Nanobody substitutions against a DUF7352 domain-containing protein

The target was a DUF7352 domain-containing protein, possibly a single domain of it, and the binder was a nanobody (VHH).

Target sequence: MSKILKHYIMPSADVQHIEVPIGSQLISVIEQRDCIVVYALVDDPDREKEKVPVMCVGTGWDIKVPDDHYILRLIGTVKVGELVWHVLELQDINELPF

Starting nanobody: QVQLVETGGGLVQTGGSLRLSCKASGRTSNIVLSGWFRQAPGKERDFVAKILKSGSKTTYADSVKGRFTISRDNASNMVYLLMNNLKPEDTAVYYCAAIAVRPGRGGIFDPTDYWGQGTQVTVSS

Computed backbone of the complex, before any changes:
């Protein structure tokens, strides 16, 4: 049975990881009480967890993606106070079928 | 689009050395990973080696570790496979491969793999 669960993240120049059951999708981001919240659609909450790499960066920042990752998609953009944050899902290149 | 062309194959004696070259052209800035595969007659295509675009990490199949070296020159869009101490079982068609990432619809960056035509390496007794 699918569920939508929330995960807190913070702005950072570094990669962060969101732990979700394998096969889960990061679907949206909002501001909630001055926090940045990422929502995940979880298909099977009992499945083994994986670490999904993300970045949460400000408009105009130099974005330093690790050389073994690339930007997979934009999850969303959120305003917290006067500042705007962009949450990006990354893909570990070593996990690609090659 | 990315095009890959291999050169440097040929006939070599057991214990010899050979260097394969792979020239990438087209949208080469989209490449994130390059590698070499080989296919012997009657067998499936096997992984040989791979290298990140940055050159910071290389990975080898166990059967070639210590004998083969993958490298790259990003200024010339070249990827190399130096093959030392060649054995008859290294005989195969060697393929250059690359994974490139292009923007997809809806902001999804889908990976696409590209392959060269192959170059024959024959190792004689």
């Amino acid at each position: 049975m699918s569920k939508i669960l929330k995960h807190y993240i913070m702005p950072s120049a570094d990669v962060q990881h969101i732990e979700v059951p394998i096969g889960s999708q990061l679907i949206s981001v909002i501001e909630q009480r001055d926090c940045i919240v990422v929502y995940a659609l979880v298909d099977d909450p009992d499945r083994e967890k994986e670490k999904v790499p993300v970045m949460c960066v400000g408009t105009g920042w130099d974005i330093k993606v690790p050389d073994d990752h690339y930007i997979l998609r934009l999850i969303g953009t959120v305003k917290v106070g006067e500042l705007v944050w962009h949450v990006l899902e990354l893909q570990d290149i070593n996990e690609l079928p090659f | 689009q990315v095009q890959l062309v291999e050169t440097g194959g040929g006939l070599v004696q057991t214990g010899g050395s050979l260097r394969l070259s792979c020239k990438a052209s087209g949208r080469t800035s989209n490449i994130v990973l390059s590698g070499w595969f080989r296919q012997a007659p009657g067998k499936e295509r096997d992984f040989v080696a791979k290298i990140l675009k940055s050159g910071s990490k290389t990975t080898y199949a166990d059967s070639v570790k210590g004998r083969f070296t993958i490298s790259r020159d990003n200024a010339s869009n070249m990827v190399y496979l130096l093959m030392n101490n060649l054995k008859p079982e290294d005989t195969a068609v060697y393929y250059c491969a690359a994974i490139a990432v292009r923007p997809g619809r809806g902001g999804i960056f889908d990976p696409t793999d590209y392959w060269g035509q192959g170059t024959q390496v024959t190792v004689s007794s």

The site spanned two stretches of the target. One ran from the acidic loop residues Asp67 and Asp68 into a strand, Tyr70 to Leu74. The other ran from helical Ile93 and Asn94 into a largely hydrophobic tail ending at Phe98. Numbering is sequential along each chain, without an antibody scheme.

All structures, and all gains and losses described here, were computed rather than measured. Each mutant was made from and compared with the template, the best design up to that point.

The first mutant carried I99Y and G107D in CDR3. Ile99 had packed against the target's Leu96 and Phe98, while Gly107 only grazed the strand. Predicted binding was weaker. The model could not place the mutant with confidence, so any effect of the added bulk or charge remained unclear.

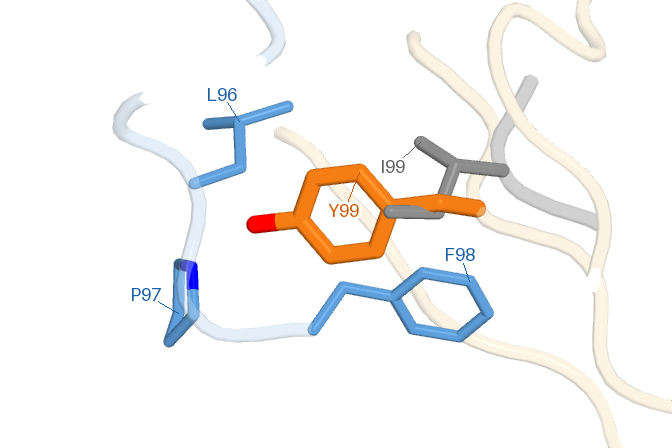
I99Y beside target Leu96, Pro97 and Phe98, with the old side chain gray, the new one orange and target residues blue. In every panel, a dashed line is a polar contact in that particular model; some don't hold up in repeat predictions, and the text doesn't count them.

I99W was paired with P111G, replacing two CDR3 residues that both leaned on the target's Leu96. This mutant underperformed in silico and had no reliable pose. Tryptophan may have crowded the tail, or glycine may have loosened a loop that proline had stiffened.

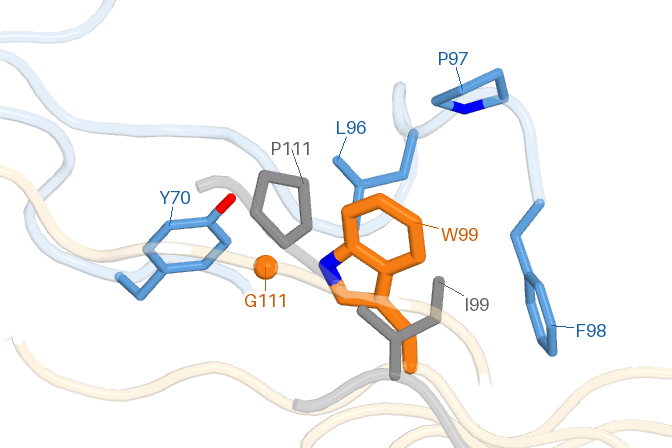
I99W and P111G with target Tyr70, Leu96, Pro97 and Phe98.

In CDR2, S54K and K57Y replaced a serine hydrogen-bonded to the target's Asp67 and a lysine that brushed its Asn94. The mutant was less likely to bind, by the model, and its placement was uncertain. Although lysine complements aspartate in charge, it may have been too long to stand in for a close hydroxyl contact.

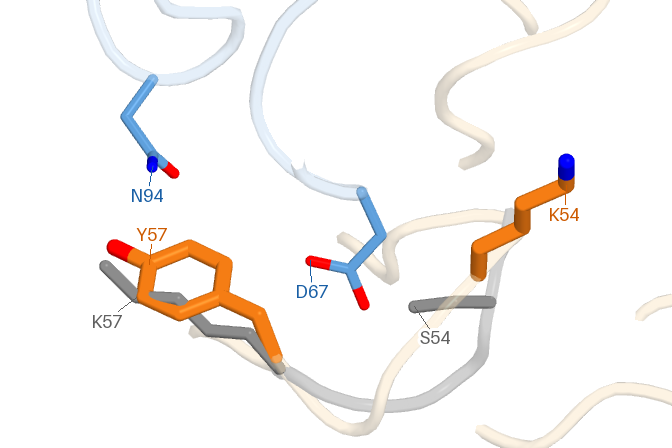
S54K and K57Y, overlaid on the template's pose, with target Asp67 and Asn94.

V32F and L33M altered CDR1, where both original residues rested on the target's Ile93 and Leu33 also reached Phe98. Predicted affinity decreased. No dependable complex emerged, though both new side chains were hydrophobic, suggesting that shape mattered here as well.

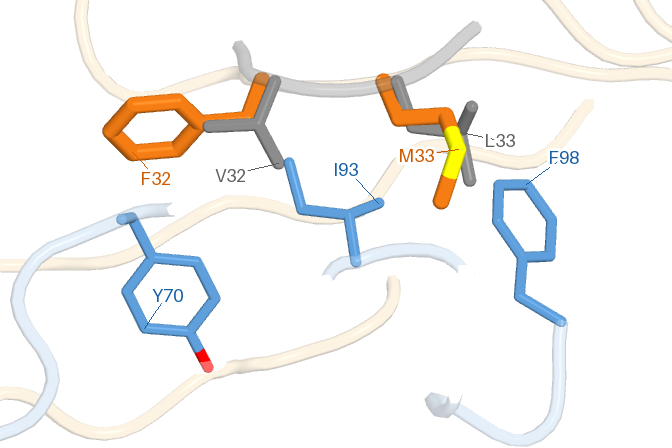
V32F and L33M with target Tyr70, Ile93 and Phe98.

L52K and S56Y came next. Leu52 had lain against the target's Asp67, Asp68 and Ile93, and Ser56 had hydrogen-bonded to Asp67. The pair came out behind in the prediction, without a trustworthy pose. Losing either the leucine's packing or the small hydrogen-bond donor could have been responsible.

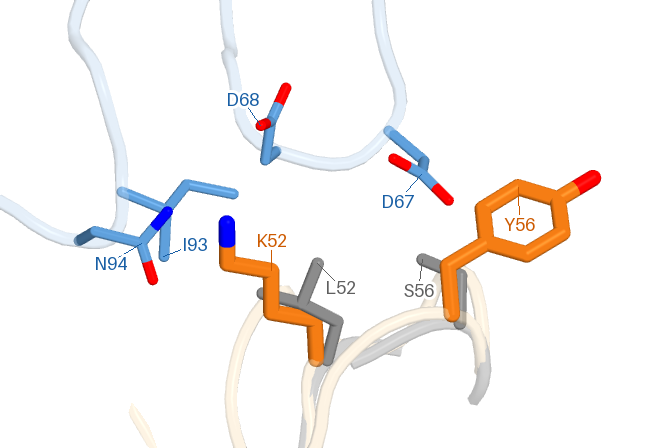
L52K and S56Y, overlaid on the template's pose, with target Asp67, Asp68, Ile93 and Asn94.

L33F changed the leucine touching the target's Ile93 and Phe98, and K57R changed the lysine near its Asn94. Binding was predicted to be weaker, and the model settled on no clear arrangement. A rigid ring may have fitted poorly in the leucine's place, although the two substitutions were not separated.

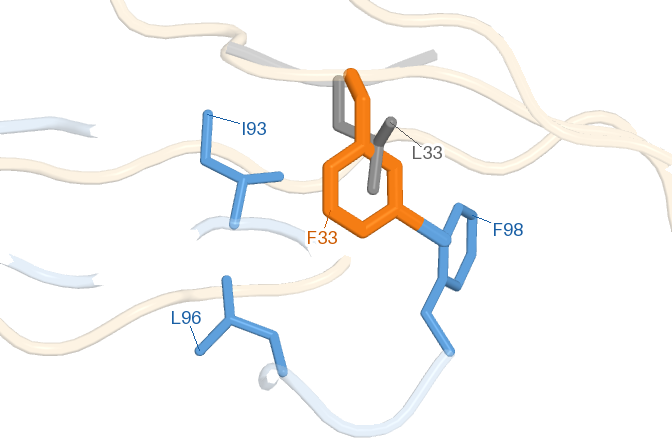
L33F with target Ile93, Leu96 and Phe98.

V32L, K50L, S54L and F109M were made together. Val32 had touched the target's Ile93, Lys50 its Phe98 and Ser54 its Asp67. Phe109 had packed on Tyr70 and Leu72 and shared a backbone hydrogen bond with the latter. The mutant underperformed in silico. With no credible pose and so much of the interface altered, no single cause could be assigned.

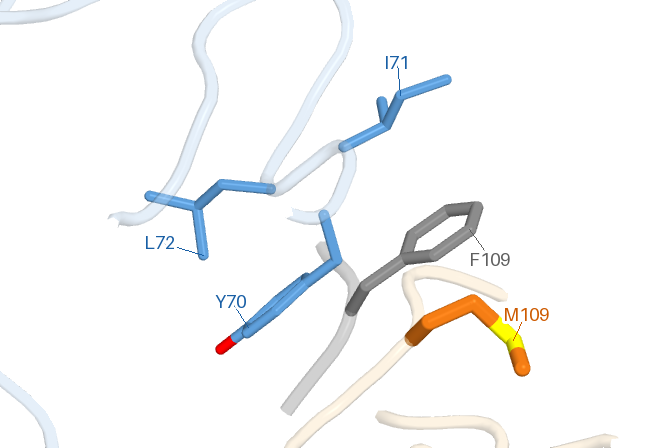
F109M, overlaid on the template's pose, with target Tyr70, Ile71 and Leu72.

I108T alone changed a CDR3 residue that lay against the target's Arg73. Predicted affinity increased, and this mutant became the template. Thr108 kept the same contact. Threonine retains isoleucine's branched shape but is smaller and more polar, which perhaps suited a charged neighbor, though no new bond explained the gain.

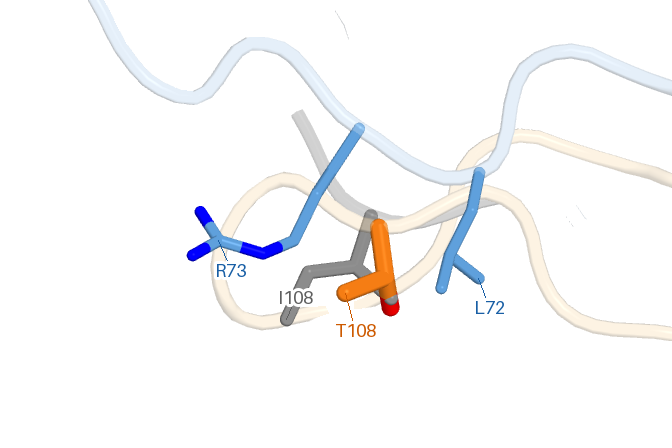
I108T with target Leu72 and Arg73.

L33R and S54G replaced the leucine on the target's Ile93 and Phe98 and one of the serines bonded to its Asp67. The mutant was far less likely to bind, by the model, and could not be positioned reliably. Plausible costs were a charge in a hydrophobic patch and the loss of a hydroxyl.

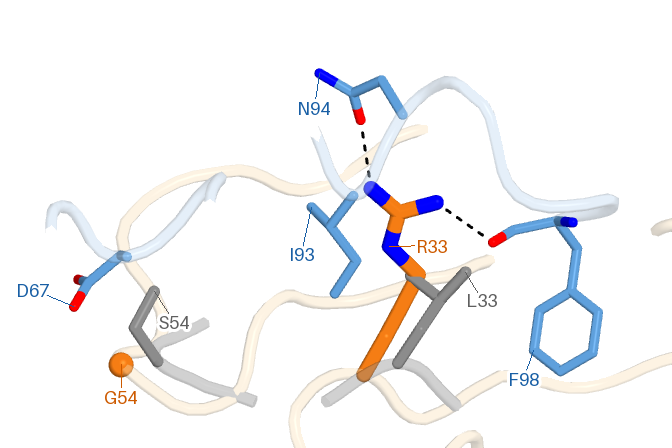
L33R and S54G with target Asp67, Ile93, Asn94 and Phe98.

Another mutant combined L52I, I99L, G107T and T108S. Leu52 had touched the target's aspartate pair and Ile93, Ile99 its tail and Thr108 its Arg73, while Gly107 skimmed the strand. Predicted binding was much weaker. Leu99 kept its contacts and Thr107 added little, but Ile52 no longer reached Ile93 and Ser108 scarcely met Arg73. The nanobody's Phe109 also left Tyr70, and Pro111 left Leu96. Modest changes in shape seemed to have loosened packing across the site.

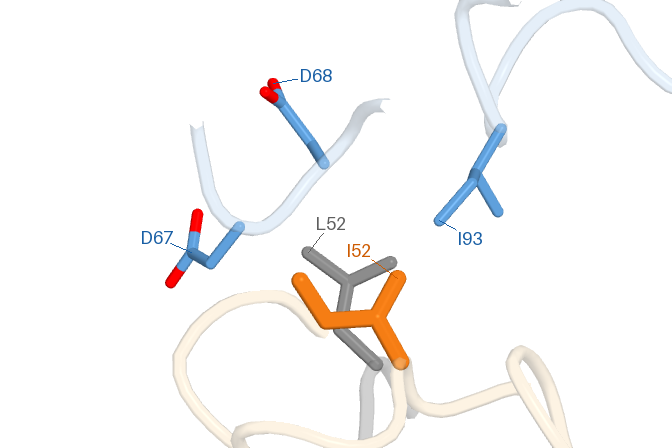
L52I with target Asp67, Asp68 and Ile93.

L33A shortened the side chain resting on the target's Ile93 and Phe98, and A98V enlarged a nanobody residue at the fringe of that phenylalanine. The mutant came out far behind in the prediction. Ala33 hardly reached either partner, Val98 added no packing, and Leu52 lost Ile93. A new salt bridge from the nanobody's Lys57 to the target's Asp68 apparently could not offset the lost hydrophobic contact.

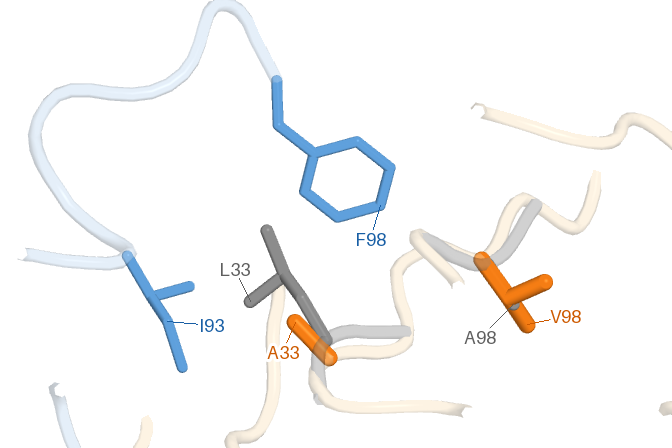
L33A and A98V with target Ile93 and Phe98.

G35D, L52F, S54R and I99L were then combined. Gly35 had sat just within reach of the target's Phe98, Leu52 and Ser54 had met the acidic loop, and Ile99 had packed on the tail. Predicted affinity decreased sharply, and no convincing pose remained. An acid near Phe98 or extra bulk beside Asp67 might have contributed.

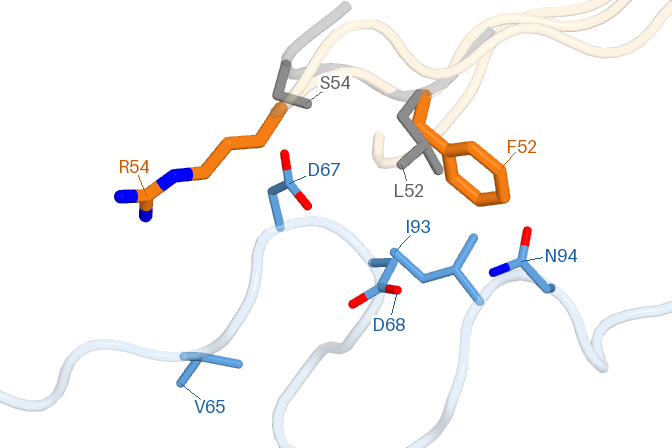
L52F and S54R, overlaid on the template's pose, with target Val65, Asp67, Asp68, Ile93 and Asn94.

K57S and D113W changed two peripheral residues: Lys57 had only brushed the target's Asn94, and Asp113 in CDR3 had no lasting contact. The mutant outperformed the template in silico and replaced it. Trp113 packed against the target's Pro97 and Phe98 and hydrogen-bonded to the Pro97 backbone, while framework Phe47 also met Phe98. Ser57 had no stable partner. The indole, with a broad face and a hydrogen-bond donor, was the likelier source of the gain, though it was not tested alone.

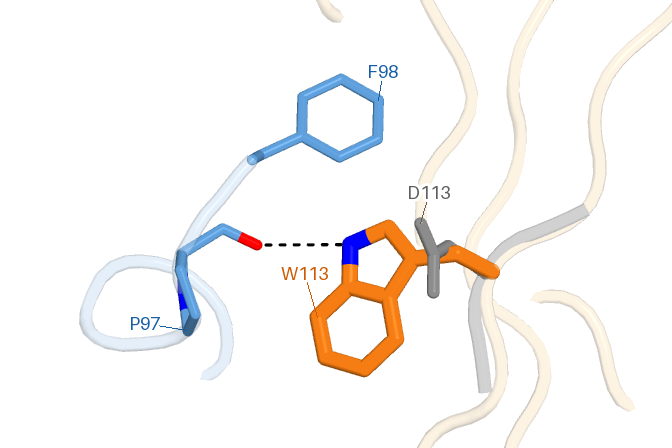
D113W with target Pro97 and Phe98.

V32L, now on its own, lengthened the valine that touched the target's Ile93. This mutant was less likely to bind, by the model. Leu32 kept Ile93 and reached Tyr70, and Phe109 gained the target's Ile71, but Leu52, Ser54 and Ser56 all lost their hold on Asp67. The larger side chain probably shifted the nanobody, buying packing at the expense of the CDR2 hydrogen bonds.

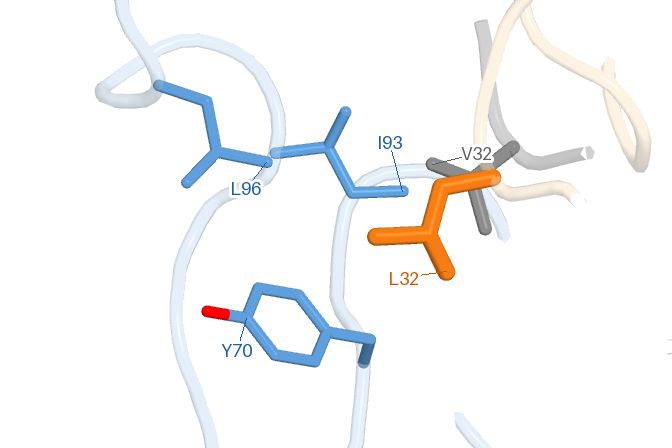
V32L with target Tyr70, Ile93 and Leu96.

K50M and A98Y both bordered the target's Phe98, which Lys50 had packed against and Ala98 had only grazed. Predicted binding was far weaker, with no reliable placement. Tyrosine may have crowded the phenylalanine, or the lysine's charge may have mattered near the target's C-terminus.

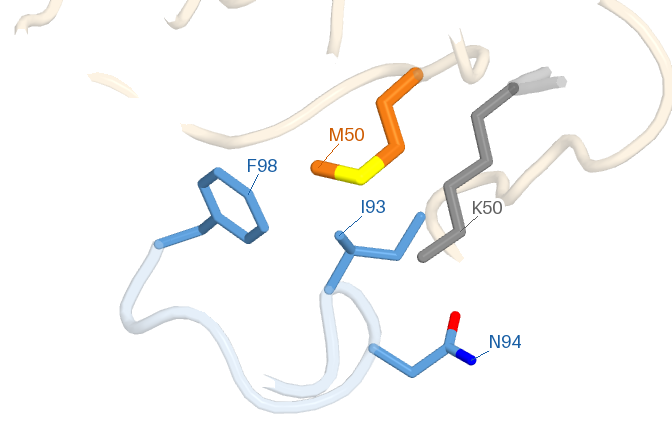
K50M with target Ile93, Asn94 and Phe98.

V32I, S57K, A100D and W113E were introduced together. Val32 had touched the target's Ile93 and Trp113 had held its Pro97 and Phe98, whereas Ser57 and Ala100 had no steady partners. The mutant came out behind in the prediction. Ile32 added Tyr70 and Thr108 added Leu72, while Lys57 just reached Asn94 and Asp100 made no lasting contact. Glu113 only skimmed Pro97, Phe47 lost Phe98 and Ile99 lost Leu96. A looser grip on the tail was the likely cost.

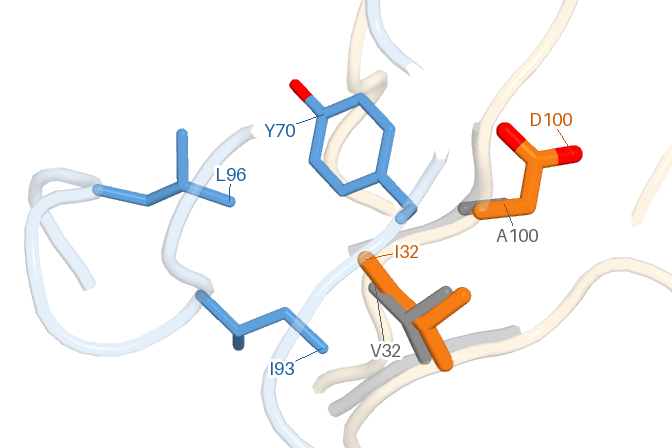
V32I and A100D with target Tyr70, Ile93 and Leu96.

L33P, S56A, T108S and F109Y affected all three CDRs. Leu33 had contacted the target's Ile93 and Phe98, Ser56 its Asp67, Thr108 its Arg73, and Phe109 its Tyr70 and the Leu72 backbone. The mutant underperformed badly in silico and yielded no dependable structure. Proline may have distorted CDR1, and alanine could not supply the serine's hydrogen bond, but neither effect was isolated.

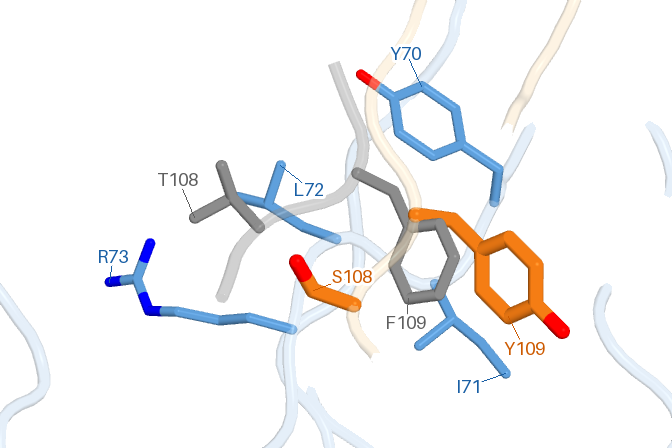
F109Y and T108S with target Tyr70, Ile71, Leu72 and Arg73.

K53G, R102F, G107F and D110I formed the next mutant. Lys53, Arg102 and Asp110 had made no persistent contact, and Gly107 had lightly touched the target's Leu72 and Arg73. Predicted affinity increased, and all four substitutions were kept. Phe107 packed on the target's Leu74 and formed a backbone hydrogen bond with it, while the other three new residues had no stable partners. Phe109 gained Ile71, although Phe47 and Trp113 lost their packing on Phe98. Longer pairing with the strand offered a plausible explanation, but G107F was not tested separately.

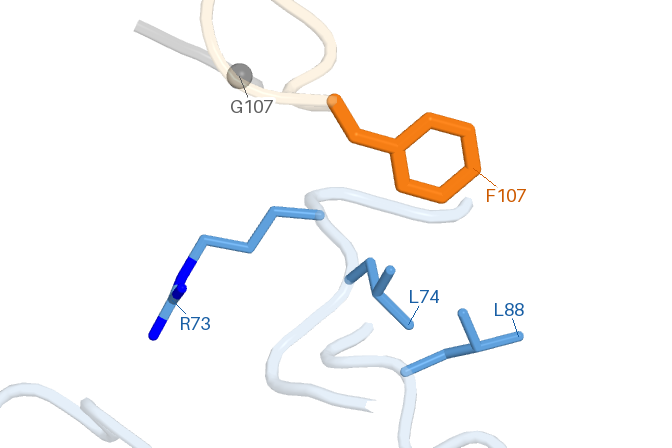
G107F with target Arg73, Leu74 and Leu88.

This mutant was the best design overall, carrying K53G, K57S, R102F, G107F, I108T, D110I and D113W. It came out far ahead of the starting nanobody in the prediction, with moderate confidence in its modelled interface.

Final nanobody: QVQLVETGGGLVQTGGSLRLSCKASGRTSNIVLSGWFRQAPGKERDFVAKILGSGSSTTYADSVKGRFTISRDNASNMVYLLMNNLKPEDTAVYYCAAIAVFPGRGFTFIPTWYWGQGTQVTVSS

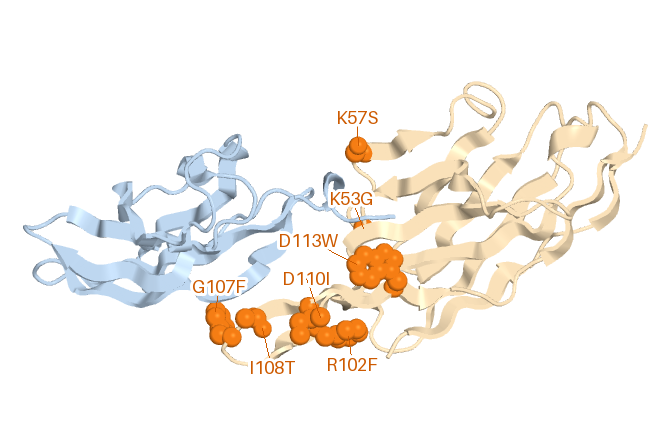
The final complex, with the target pale blue, the nanobody pale orange and side chains that differ from the start as orange spheres.

The predictions favored a binder that held the target's tail, strand and acidic loop at once. Around Ile93 and the tail, they favored closely fitting aliphatic side chains at nanobody Val32, Leu33 and Ile99, supported by Phe37, Lys50, Ala97 and Pro111, with Trp113 packing on and hydrogen-bonding to the target's Pro97. Along the strand, they favored backbone hydrogen bonds from Phe107 and Phe109 to the target's Leu74 and Leu72, hydrophobic packing on Tyr70, Ile71 and Leu74, and the small polar Thr108 beside Arg73. At the target's Asp67, they favored the short hydroxyl side chains of Ser54 and Ser56, with Leu52 bridging to Ile93.

They disfavored enlarging Val32, replacing Leu33 or Ile99, crowding the target's Phe98, and trading the CDR2 serines for long basic or bulky residues. Most of those substitutions were tested in combination, so the individual preferences remained inferences. The predicted gains came from changes around the edge of the interface that left its central residues in place.